Student: A tyrosine stands out at the site on this target, a bacterial DUF1636 domain-containing protein. Nearby are a loop rich in glycine and cysteine and a helix carrying arginines. The binder is an 88-residue minibinder. Here are the starting sequences.
Target: MYTIGLRYCGGCNPQIDRTRVVKDFREGIAKLETAVDITTDRSRAVDLLLLINGCEHACLEEDYSERDGPIISVEGLMVDRRPVEEDRISETLVEKIVRMISSSAH
Starting binder: SMSKEQFKMLLRPLQEHLDLIAYLVEEGILNTKNIIEDIKDFFEKWKRRHGVDSEIIDDLKELAESLEDKKPEEVIEILREVIKELMQ

Co-folded model of the target and the binder:
Amino acid sequence: MYTIGLRYCGGCNPQIDRTRVVKDFREGIAKLETAVDITTDRSRAVDLLLLINGCEHACLEEDYSERDGPIISVEGLMVDRRPVEEDRISETLVEKIVRMISSSAH
Amino acid sequence: SMSKEQFKMLLRPLQEHLDLIAYLVEEGILNTKNIIEDIKDFFEKWKRRHGVDSEIIDDLKELAESLEDKKPEEVIEILREVIKELMQ
Repeated sequence: MYTIGLRYCGGCNPQIDRTRVVKDFREGIAKLETAVDITTDRSRAVDLLLLINGCEHACLEEDYSERDGPIISVEGLMVDRRPVEEDRISETLVEKIVRMISSSAH
Repeated sequence: SMSKEQFKMLLRPLQEHLDLIAYLVEEGILNTKNIIEDIKDFFEKWKRRHGVDSEIIDDLKELAESLEDKKPEEVIEILREVIKELMQ
């Protein structure tokens, strides 16, 4: 079981459809052999924080840092500060998750 | 004294946010017993981020609080309908 802490911001002018991104992401990870659980519960221990910022201001970076564990961040039309087309955000996230799961198996 | 366009630009982030949390509640990812607090937190962060103390946001926050005896799904849908009407 790999546990992803889903975090989302508010107060931005969104550059992306976050509902679509999260929906497509969940469809992608559901195909993985590894069981993946997604939680918004801040009291649960997680293996990874997935930050879904609607815009490039990346408001969630004020609340999270590398001390909180591994982070993948969506910042509008970027993933970890690299530009990405909106319709490829979800697959980019799935690819990063697969690599991180593979790393932690050791 | 906001223009109609400024008014819609103020509400669009709120509409997108409520769409996201409606989805997360429907899928069982967001814990529904804390939905009012999540909405209140969003309103406070939204006001801070935009640097404007908007009476309409305060009214929406008060509306959400008045609905605490309703199911979270109903609260979300009532707020979405109000915002939809305001955006016309």
Which parts of the binder meet that tyrosine?

Tutor: It is Tyr8 of the target. In the starting model, His17, Leu20, Ile21 and Leu24 on the binder's first helix pack against it, and Asp38 on the second helix hydrogen-bonds to it. The first helix also reaches the target's Arg18 and Arg26, while the second lies over the glycine-cysteine loop. All of this, shapes and binding effects alike, is computed, and only experiments could confirm it.

Student: The first mutant has two changes on helix 1: glutamate 16 to aspartate and glutamate 27 to glutamine. Glu16 packs on the target's Pro14 and Arg18 and forms a salt bridge with Arg18; Glu27 does the same with the target's Arg26. Stronger binder, weaker binder, or no change?

Tutor: No change, by prediction, so the parent stays. Asp16 keeps the salt bridge and the Pro14 contact, and Gln27 swaps its salt bridge for a hydrogen bond to Arg26. Probably enough polar pairing survives at both arginines.

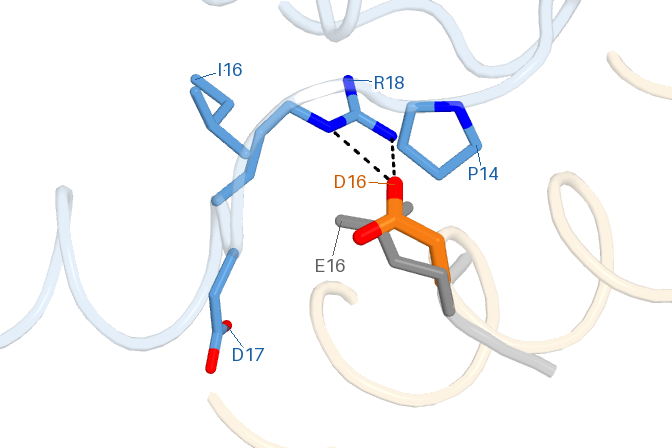
Close-up of glutamate 16 to aspartate, old side chain gray and new one orange, with target residues Pro14, Ile16, Asp17 and Arg18 in blue. In every panel, a dashed line is a polar contact in that particular model; the description keeps to bonds found in a majority of the models.

Student: Next, a single change: proline 13 to asparagine, near the start of the interface on helix 1. Pro13 packs on the target's Cys12 and Pro14. Does this undermine what the parent already does well?

Tutor: No, it is predicted to build on it, and this mutant becomes the parent. Asn13 still packs on Pro14 but leaves Cys12. Nearby, the binder's His17 gains hydrogen bonds to Arg18 and to the backbone of Gly10 on the target. A polar residue may simply suit this loop edge better than proline.

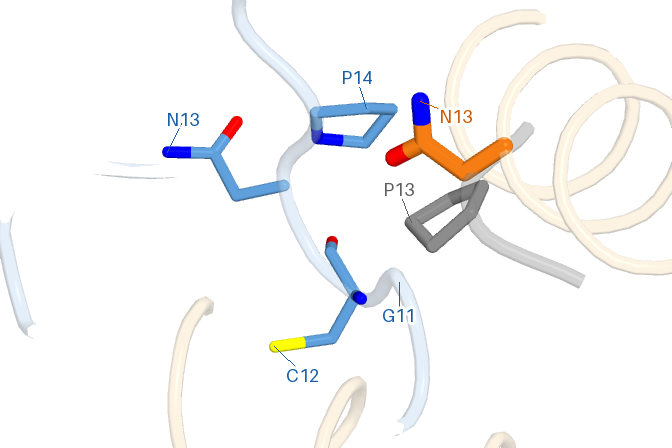
Close-up of proline 13 to asparagine, with target residues Gly11, Cys12, Asn13 and Pro14.

Student: Now asparagine 13 goes back to proline, together with leucine 20 to phenylalanine. Leu20 sits mid-helix, packing on the target's Tyr8 and Arg18, and its backbone hydrogen-bonds to Thr19. Is binding preserved?

Tutor: No, it's predicted to be reduced, and the parent stays. Phe20 touches more residues, adding Thr19 and Val22, but the backbone bond is gone, and His17 loses its contacts with Gly10. The larger ring may fit less well than leucine, though returning to proline could account for some of the loss.

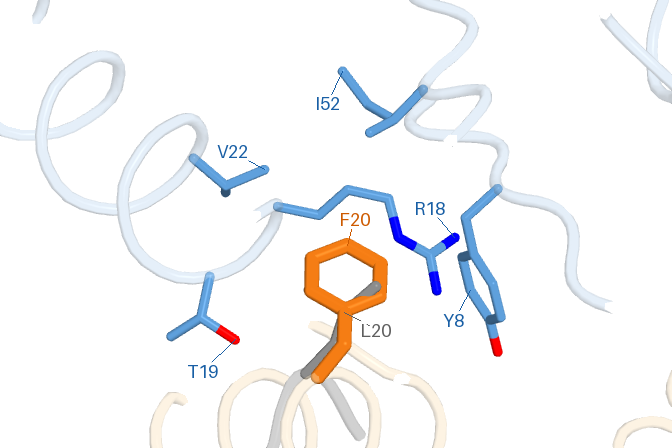
Close-up of leucine 20 to phenylalanine, with target residues Tyr8, Arg18, Thr19, Val22 and Ile52.

Student: On helix 2, tryptophan 46 to phenylalanine, alone. Trp46 packs on the target's Cys12 and hydrogen-bonds to its backbone. Which bin: stronger, weaker, or no change?

Tutor: No change is predicted, so this one isn't carried forward. Phe46 only grazes Gly11. The lost hydrogen bond therefore seems to matter little here.

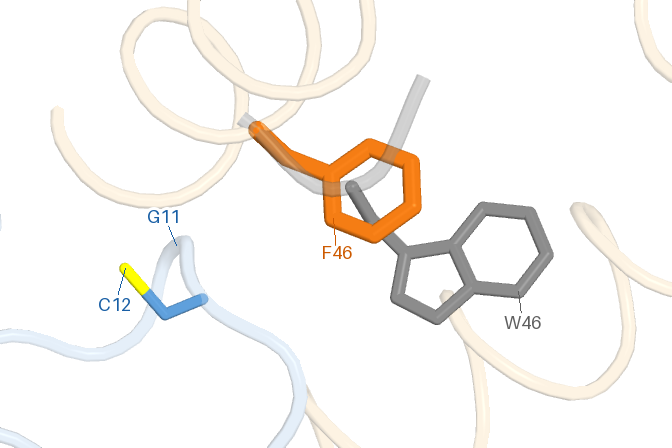
Close-up of tryptophan 46 to phenylalanine, with target residues Gly11 and Cys12.

Student: The next mutant pairs asparagine 13 to methionine with lysine 45 to arginine. Asn13 packs on the target's Pro14; Lys45, on helix 2, makes only slight contact with Cys12. Does the pair undermine the parent?

Tutor: No, it's predicted to keep pace, and the parent stays. Met13 spreads over Gly11, Cys12 and Asn13 of the target, and Arg45 packs on Cys9 and pairs with Asp63. Against that, His17 loses Gly10. Gains and losses may cancel.

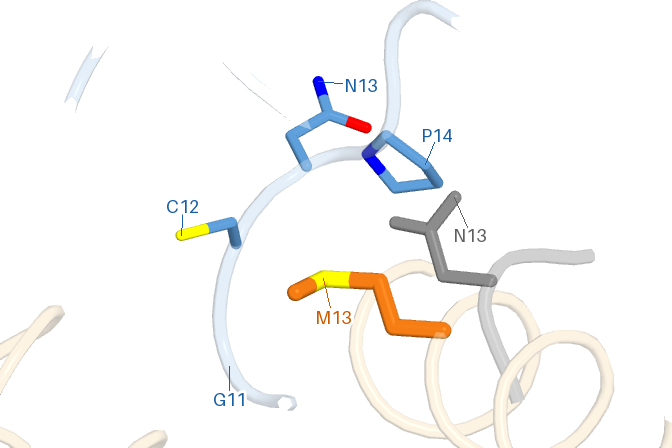
Close-up of asparagine 13 to methionine, with target residues Gly11, Cys12, Asn13 and Pro14.

Student: Then histidine 17 to glutamate, with arginine 48 to lysine. His17 packs on the target's Tyr8 and Gly10, with hydrogen bonds to Arg18 and the Gly10 backbone. Arg48, on helix 2, has no steady partner. Is binding preserved?

Tutor: Preserved and improved, according to the prediction, so both changes go into the parent. Glu17 keeps Tyr8 and the Gly10 backbone bond, and now forms a salt bridge with Arg18. Lys48 forms one with the target's Glu62. Opposite charges at both places plausibly help, but the two effects can't be separated.

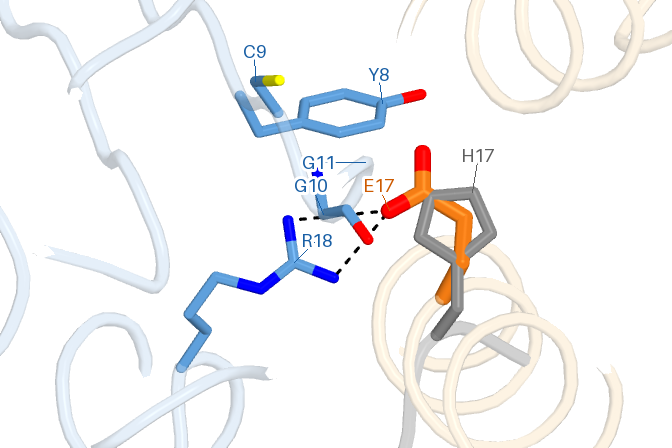
Close-up of histidine 17 to glutamate, with target residues Tyr8, Cys9, Gly10, Gly11 and Arg18.

Student: Tryptophan 46 to phenylalanine again, alone, in this new parent. Trp46 now packs on the target's Gly11. Which of the three bins?

Tutor: No change, as modelled, and the parent stays. Phe46 packs on Gly11 just as tryptophan does. An aromatic ring of either size seems to serve at this spot.

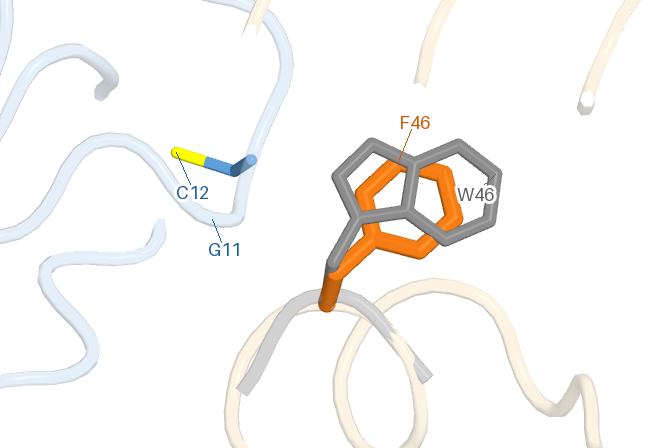
Close-up of tryptophan 46 to phenylalanine in the newer parent, with target residues Gly11 and Cys12.

Student: Two changes on helix 2: asparagine 34 to valine and lysine 45 to histidine. Asn34 has no steady contact. Lys45 now packs on the target's Cys9 and forms a salt bridge with Asp63. Does this mutant undermine the parent?

Tutor: No, it's expected to keep pace, without replacing the parent. Val34 packs on the target's Thr40. His45 touches Cys9 and Cys59 and hydrogen-bonds to Asp63, so a polar link to that acid remains, which may be why little shifts.

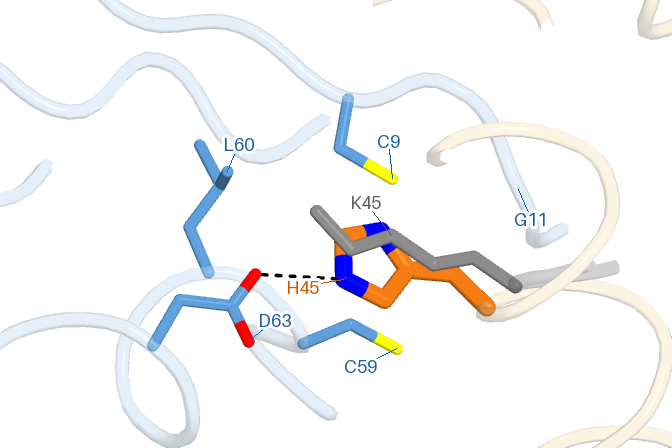
Close-up of lysine 45 to histidine, with target residues Cys9, Gly11, Cys59, Leu60 and Asp63.

Student: Now phenylalanine 42 to asparagine, with lysine 45 to arginine. Phe42 lies on helix 2 and packs on the target's Gly10 and Gly11; Lys45 holds Cys9 and Asp63. Is binding preserved?

Tutor: No, the prediction has it reduced, and the parent stays. Arg45 keeps the salt bridge and adds Cys59, but Asn42 hardly meets Cys9 and Gly10. Losing a greasy ring over the glycines is the likelier cause, though the pair was tried together.

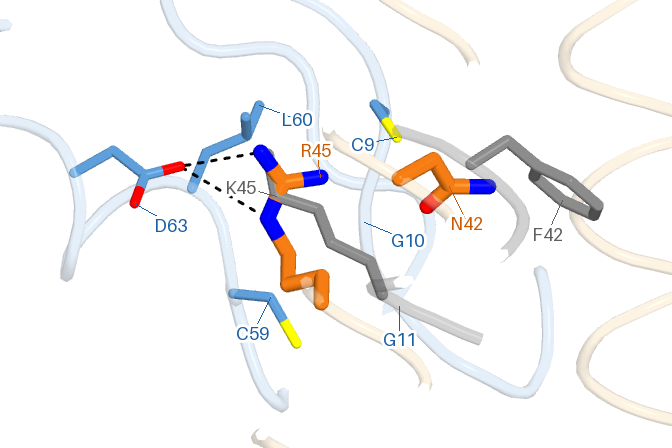
Close-up of phenylalanine 42 to asparagine and lysine 45 to arginine, with target residues Cys9, Gly10, Gly11, Cys59, Leu60 and Asp63.

Student: Next, tryptophan 46 to phenylalanine joins arginine 49 to phenylalanine. Trp46 packs on the target's Gly11. Arg49, one turn further along helix 2, packs on Cys12 and His57 and hydrogen-bonds to His57. Stronger, weaker, or no change?

Tutor: No change, on the computed ranking, so the parent stays. Phe46 still covers Gly11. Phe49 gives up the hydrogen bond but packs on Cys12, His57 and Cys59. Ring contact may make up for the lost polar one.

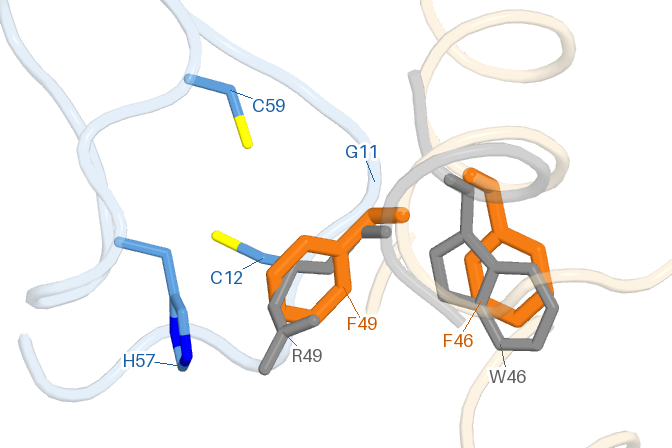
Close-up of tryptophan 46 and arginine 49, each to phenylalanine, with target residues Gly11, Cys12, His57 and Cys59.

Student: Back to helix 1: methionine 9 to tyrosine and glutamate 16 to aspartate. Met9 packs on the target's Asn13. Glu16 packs on Pro14 and pairs with Arg18, though it also sits near the like-charged Asp17. Does this undermine the parent?

Tutor: Yes, it's predicted to undermine it, and the parent stays. Tyr9 keeps Asn13 and adds a hydrogen bond, while Asp16 keeps Arg18 but loses Pro14, perhaps because it is shorter. That is a small loss, and the contacts don't fully explain the result.

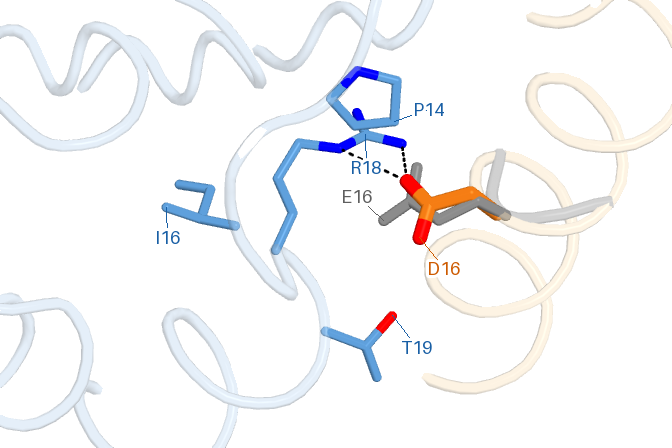
Close-up of glutamate 16 to aspartate, with target residues Pro14, Ile16, Arg18 and Thr19.

Student: Leucine 20 to phenylalanine returns, now with phenylalanine 42 to glutamine. Leu20 packs on the target's Tyr8 and Arg18, with its backbone bond to Thr19; Phe42 covers Gly10 and Gly11. Is binding preserved?

Tutor: No, it's reduced by a wide margin in the prediction, and the parent stays. Phe20 again gains contacts but loses the backbone bond. Gln42 moves to Tyr8 and leaves both glycines. A polar chain probably replaces the ring poorly, but either change could carry the damage.

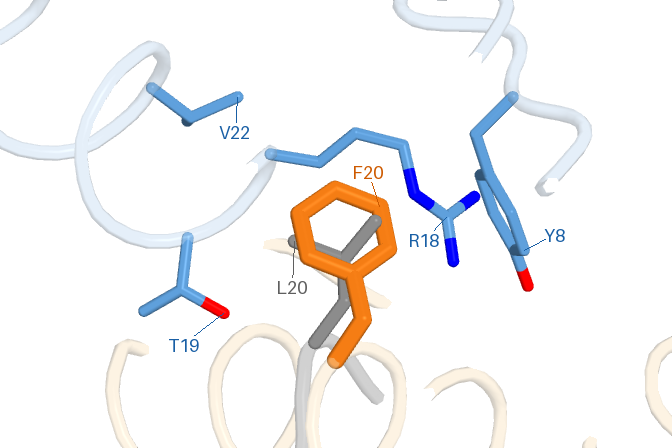
Close-up of leucine 20 to phenylalanine, with target residues Tyr8, Arg18, Thr19 and Val22.

Student: Leucine 20 to aspartate, with arginine 49 to proline. The old leucine has the same contacts as before, and Arg49 sits on the target's Cys12 and His57. Which bin?

Tutor: Weaker binder, and by a large predicted margin; the parent stays. The model no longer places the binder with any confidence, so there are no new contacts to read. A charge where leucine packs on Tyr8 is a likely problem, as is proline within a helix.

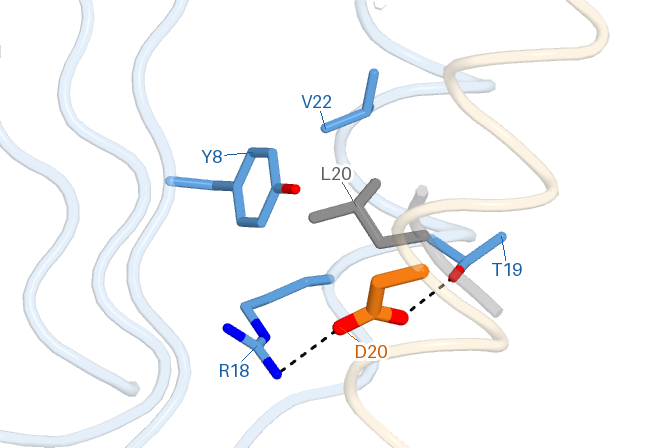
Close-up of leucine 20 to aspartate, with target residues Tyr8, Arg18, Thr19 and Val22.

Student: Glutamate 17 to proline, with lysine 48 to methionine. Glu17 holds the target's Tyr8, Arg18 and the Gly10 backbone; Lys48 pairs with Glu62. Does this undermine the parent?

Tutor: Yes, severely, as predicted, and the parent stays. Pro17 touches only Gly10, and Met48 finds no steady partner. Both salt bridges vanish, which probably contributes, though the shares are unknown.

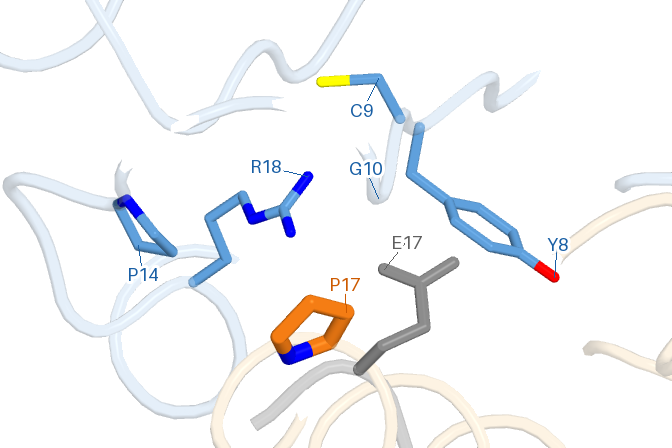
Close-up of glutamate 17 to proline, with target residues Tyr8, Cys9, Gly10, Pro14 and Arg18.

Student: Asparagine 34 to glycine, with arginine 49 to phenylalanine. Asn34 touches nothing steadily; Arg49 packs on the target's Cys12 and His57 and hydrogen-bonds to His57. Is binding preserved?

Tutor: Preserved and improved, the prediction says, so both changes join the parent. Phe49 keeps its packing without the hydrogen bond, and Gly34 still touches nothing. Elsewhere, Asp38 gains a salt bridge with the target's Arg42. The contacts don't show which change deserves credit, and Phe49 made no difference when paired with Phe46.

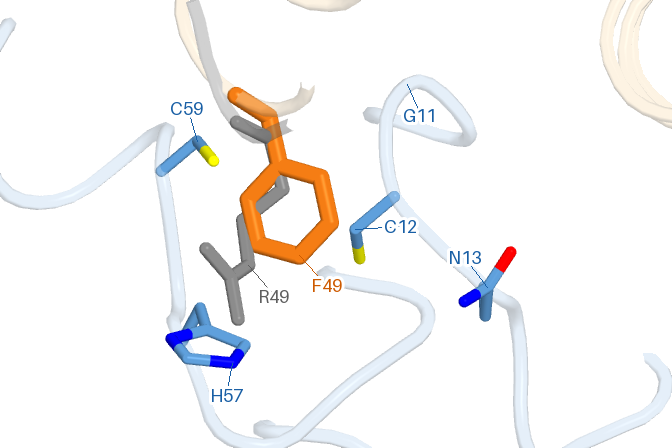
Close-up of arginine 49 to phenylalanine, with target residues Gly11, Cys12, Asn13, His57 and Cys59.

Student: From this parent, glutamate 16 to arginine and phenylalanine 49 to alanine. Glu16 now only brushes the target's Pro14, Arg18 and Thr19, while Phe49 packs on Cys12 and His57. Stronger, weaker, or no change?

Tutor: Weaker binder, in the prediction, and the parent stays. Arg16 packs on Pro14, but Ala49 scarcely reaches Gly11. The missing ring is a plausible cause, though Arg16 also places positive charge near Arg18.

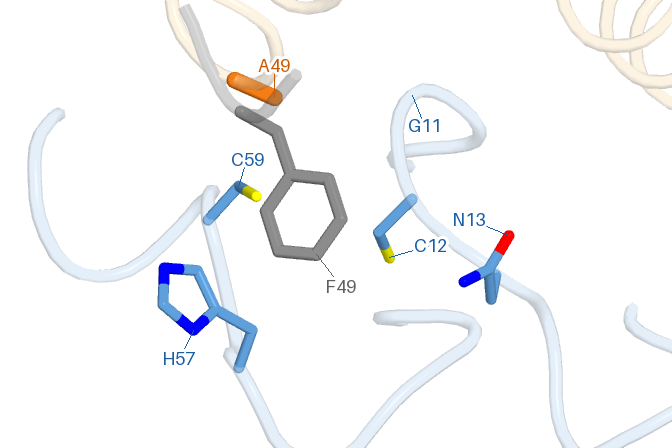
Close-up of phenylalanine 49 to alanine, with target residues Gly11, Cys12, Asn13, His57 and Cys59.

Student: Leucine 20 to glutamate, with isoleucine 29 to methionine. Leu20 now packs on the target's Tyr8 and Val22 and keeps its backbone bond to Thr19. Ile29, in the loop between helices, packs on Arg26. Does this undermine the parent?

Tutor: Yes, it's predicted to undermine it badly, and the parent stays. Again no reliable placement comes out, so new contacts can't be described. An acid in leucine's greasy spot is the likelier fault, but Met29 isn't cleared.

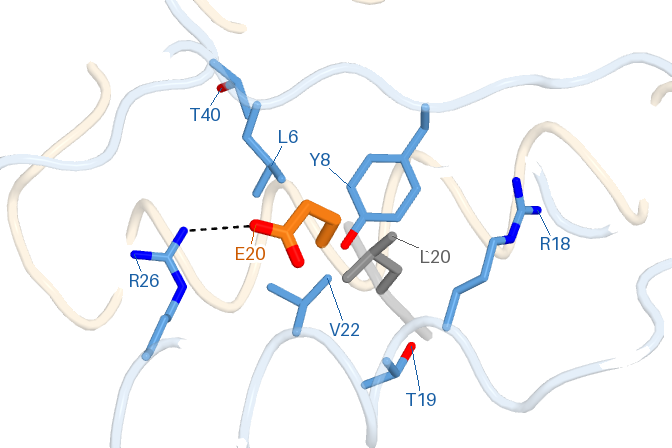
Close-up of leucine 20 to glutamate, with target residues Leu6, Tyr8, Arg18, Thr19, Val22, Arg26 and Thr40.

Student: Leucine 20 to arginine, with lysine 45 to arginine. Leu20's contacts are unchanged; Lys45 packs on the target's Cys9, Cys59 and Leu60 and pairs with Asp63. Is binding preserved?

Tutor: No, it's predicted to be far weaker, and the parent stays. The model loses its confident placement once more. Arg45 kept pace when paired with Met13, so the charge at position 20 is the likelier cause.

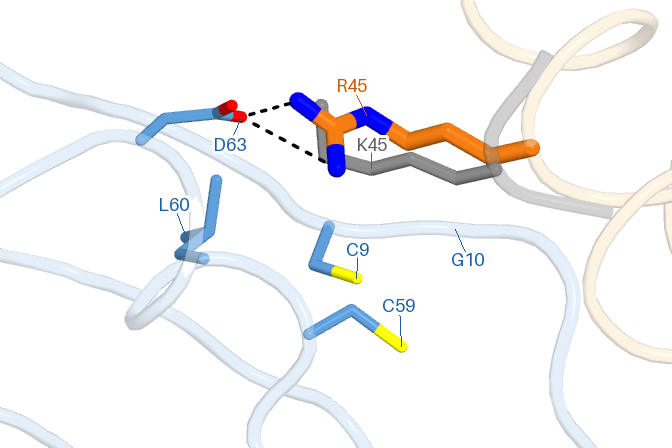
Close-up of lysine 45 to arginine, with target residues Cys9, Gly10, Cys59, Leu60 and Asp63.

Student: So which design stands at the end, and what does this target want from a binder?

Tutor: The parent with Asn13, Glu17, Gly34, Lys48 and Phe49 stands, predicted to bind far better than the start.
Final binder: SMSKEQFKMLLRNLQEELDLIAYLVEEGILNTKGIIEDIKDFFEKWKKFHGVDSEIIDDLKELAESLEDKKPEEVIEILREVIKELMQ

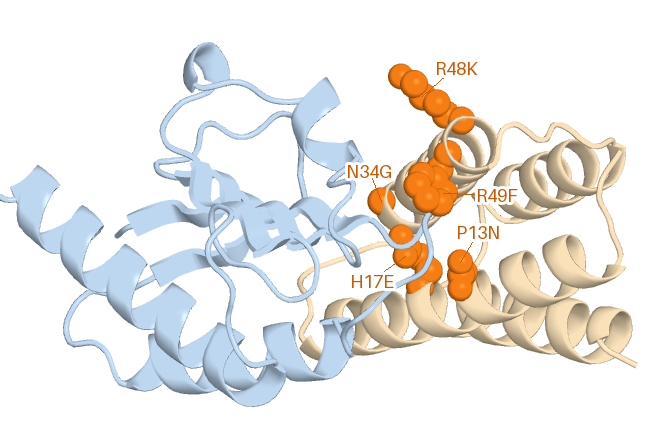
The whole final complex, target pale blue and binder pale orange, with side chains that differ from the start as orange spheres.

Tutor: The predictions favor leucine at position 20, against Tyr8 and Val22. Phenylalanine, aspartate, glutamate and arginine there all came with losses, though always beside another change. Position 17 favors an acid that can meet Arg18 and the Gly10 backbone; proline is best avoided. Position 13 favors asparagine over proline, the one gain traced to a single change, and methionine is tolerated.

On helix 2, keep phenylalanine at 42 over the glycines, since both polar replacements sat in losing pairs. Position 46 accepts tryptophan or phenylalanine. At 49, phenylalanine looks neutral to helpful, while alanine and proline appear only in losing pairs. Position 45 suits a side chain that can reach Asp63: lysine works, and histidine or arginine can keep pace. Lysine at 48 can pair with Glu62, but its own share of the gain is unproven.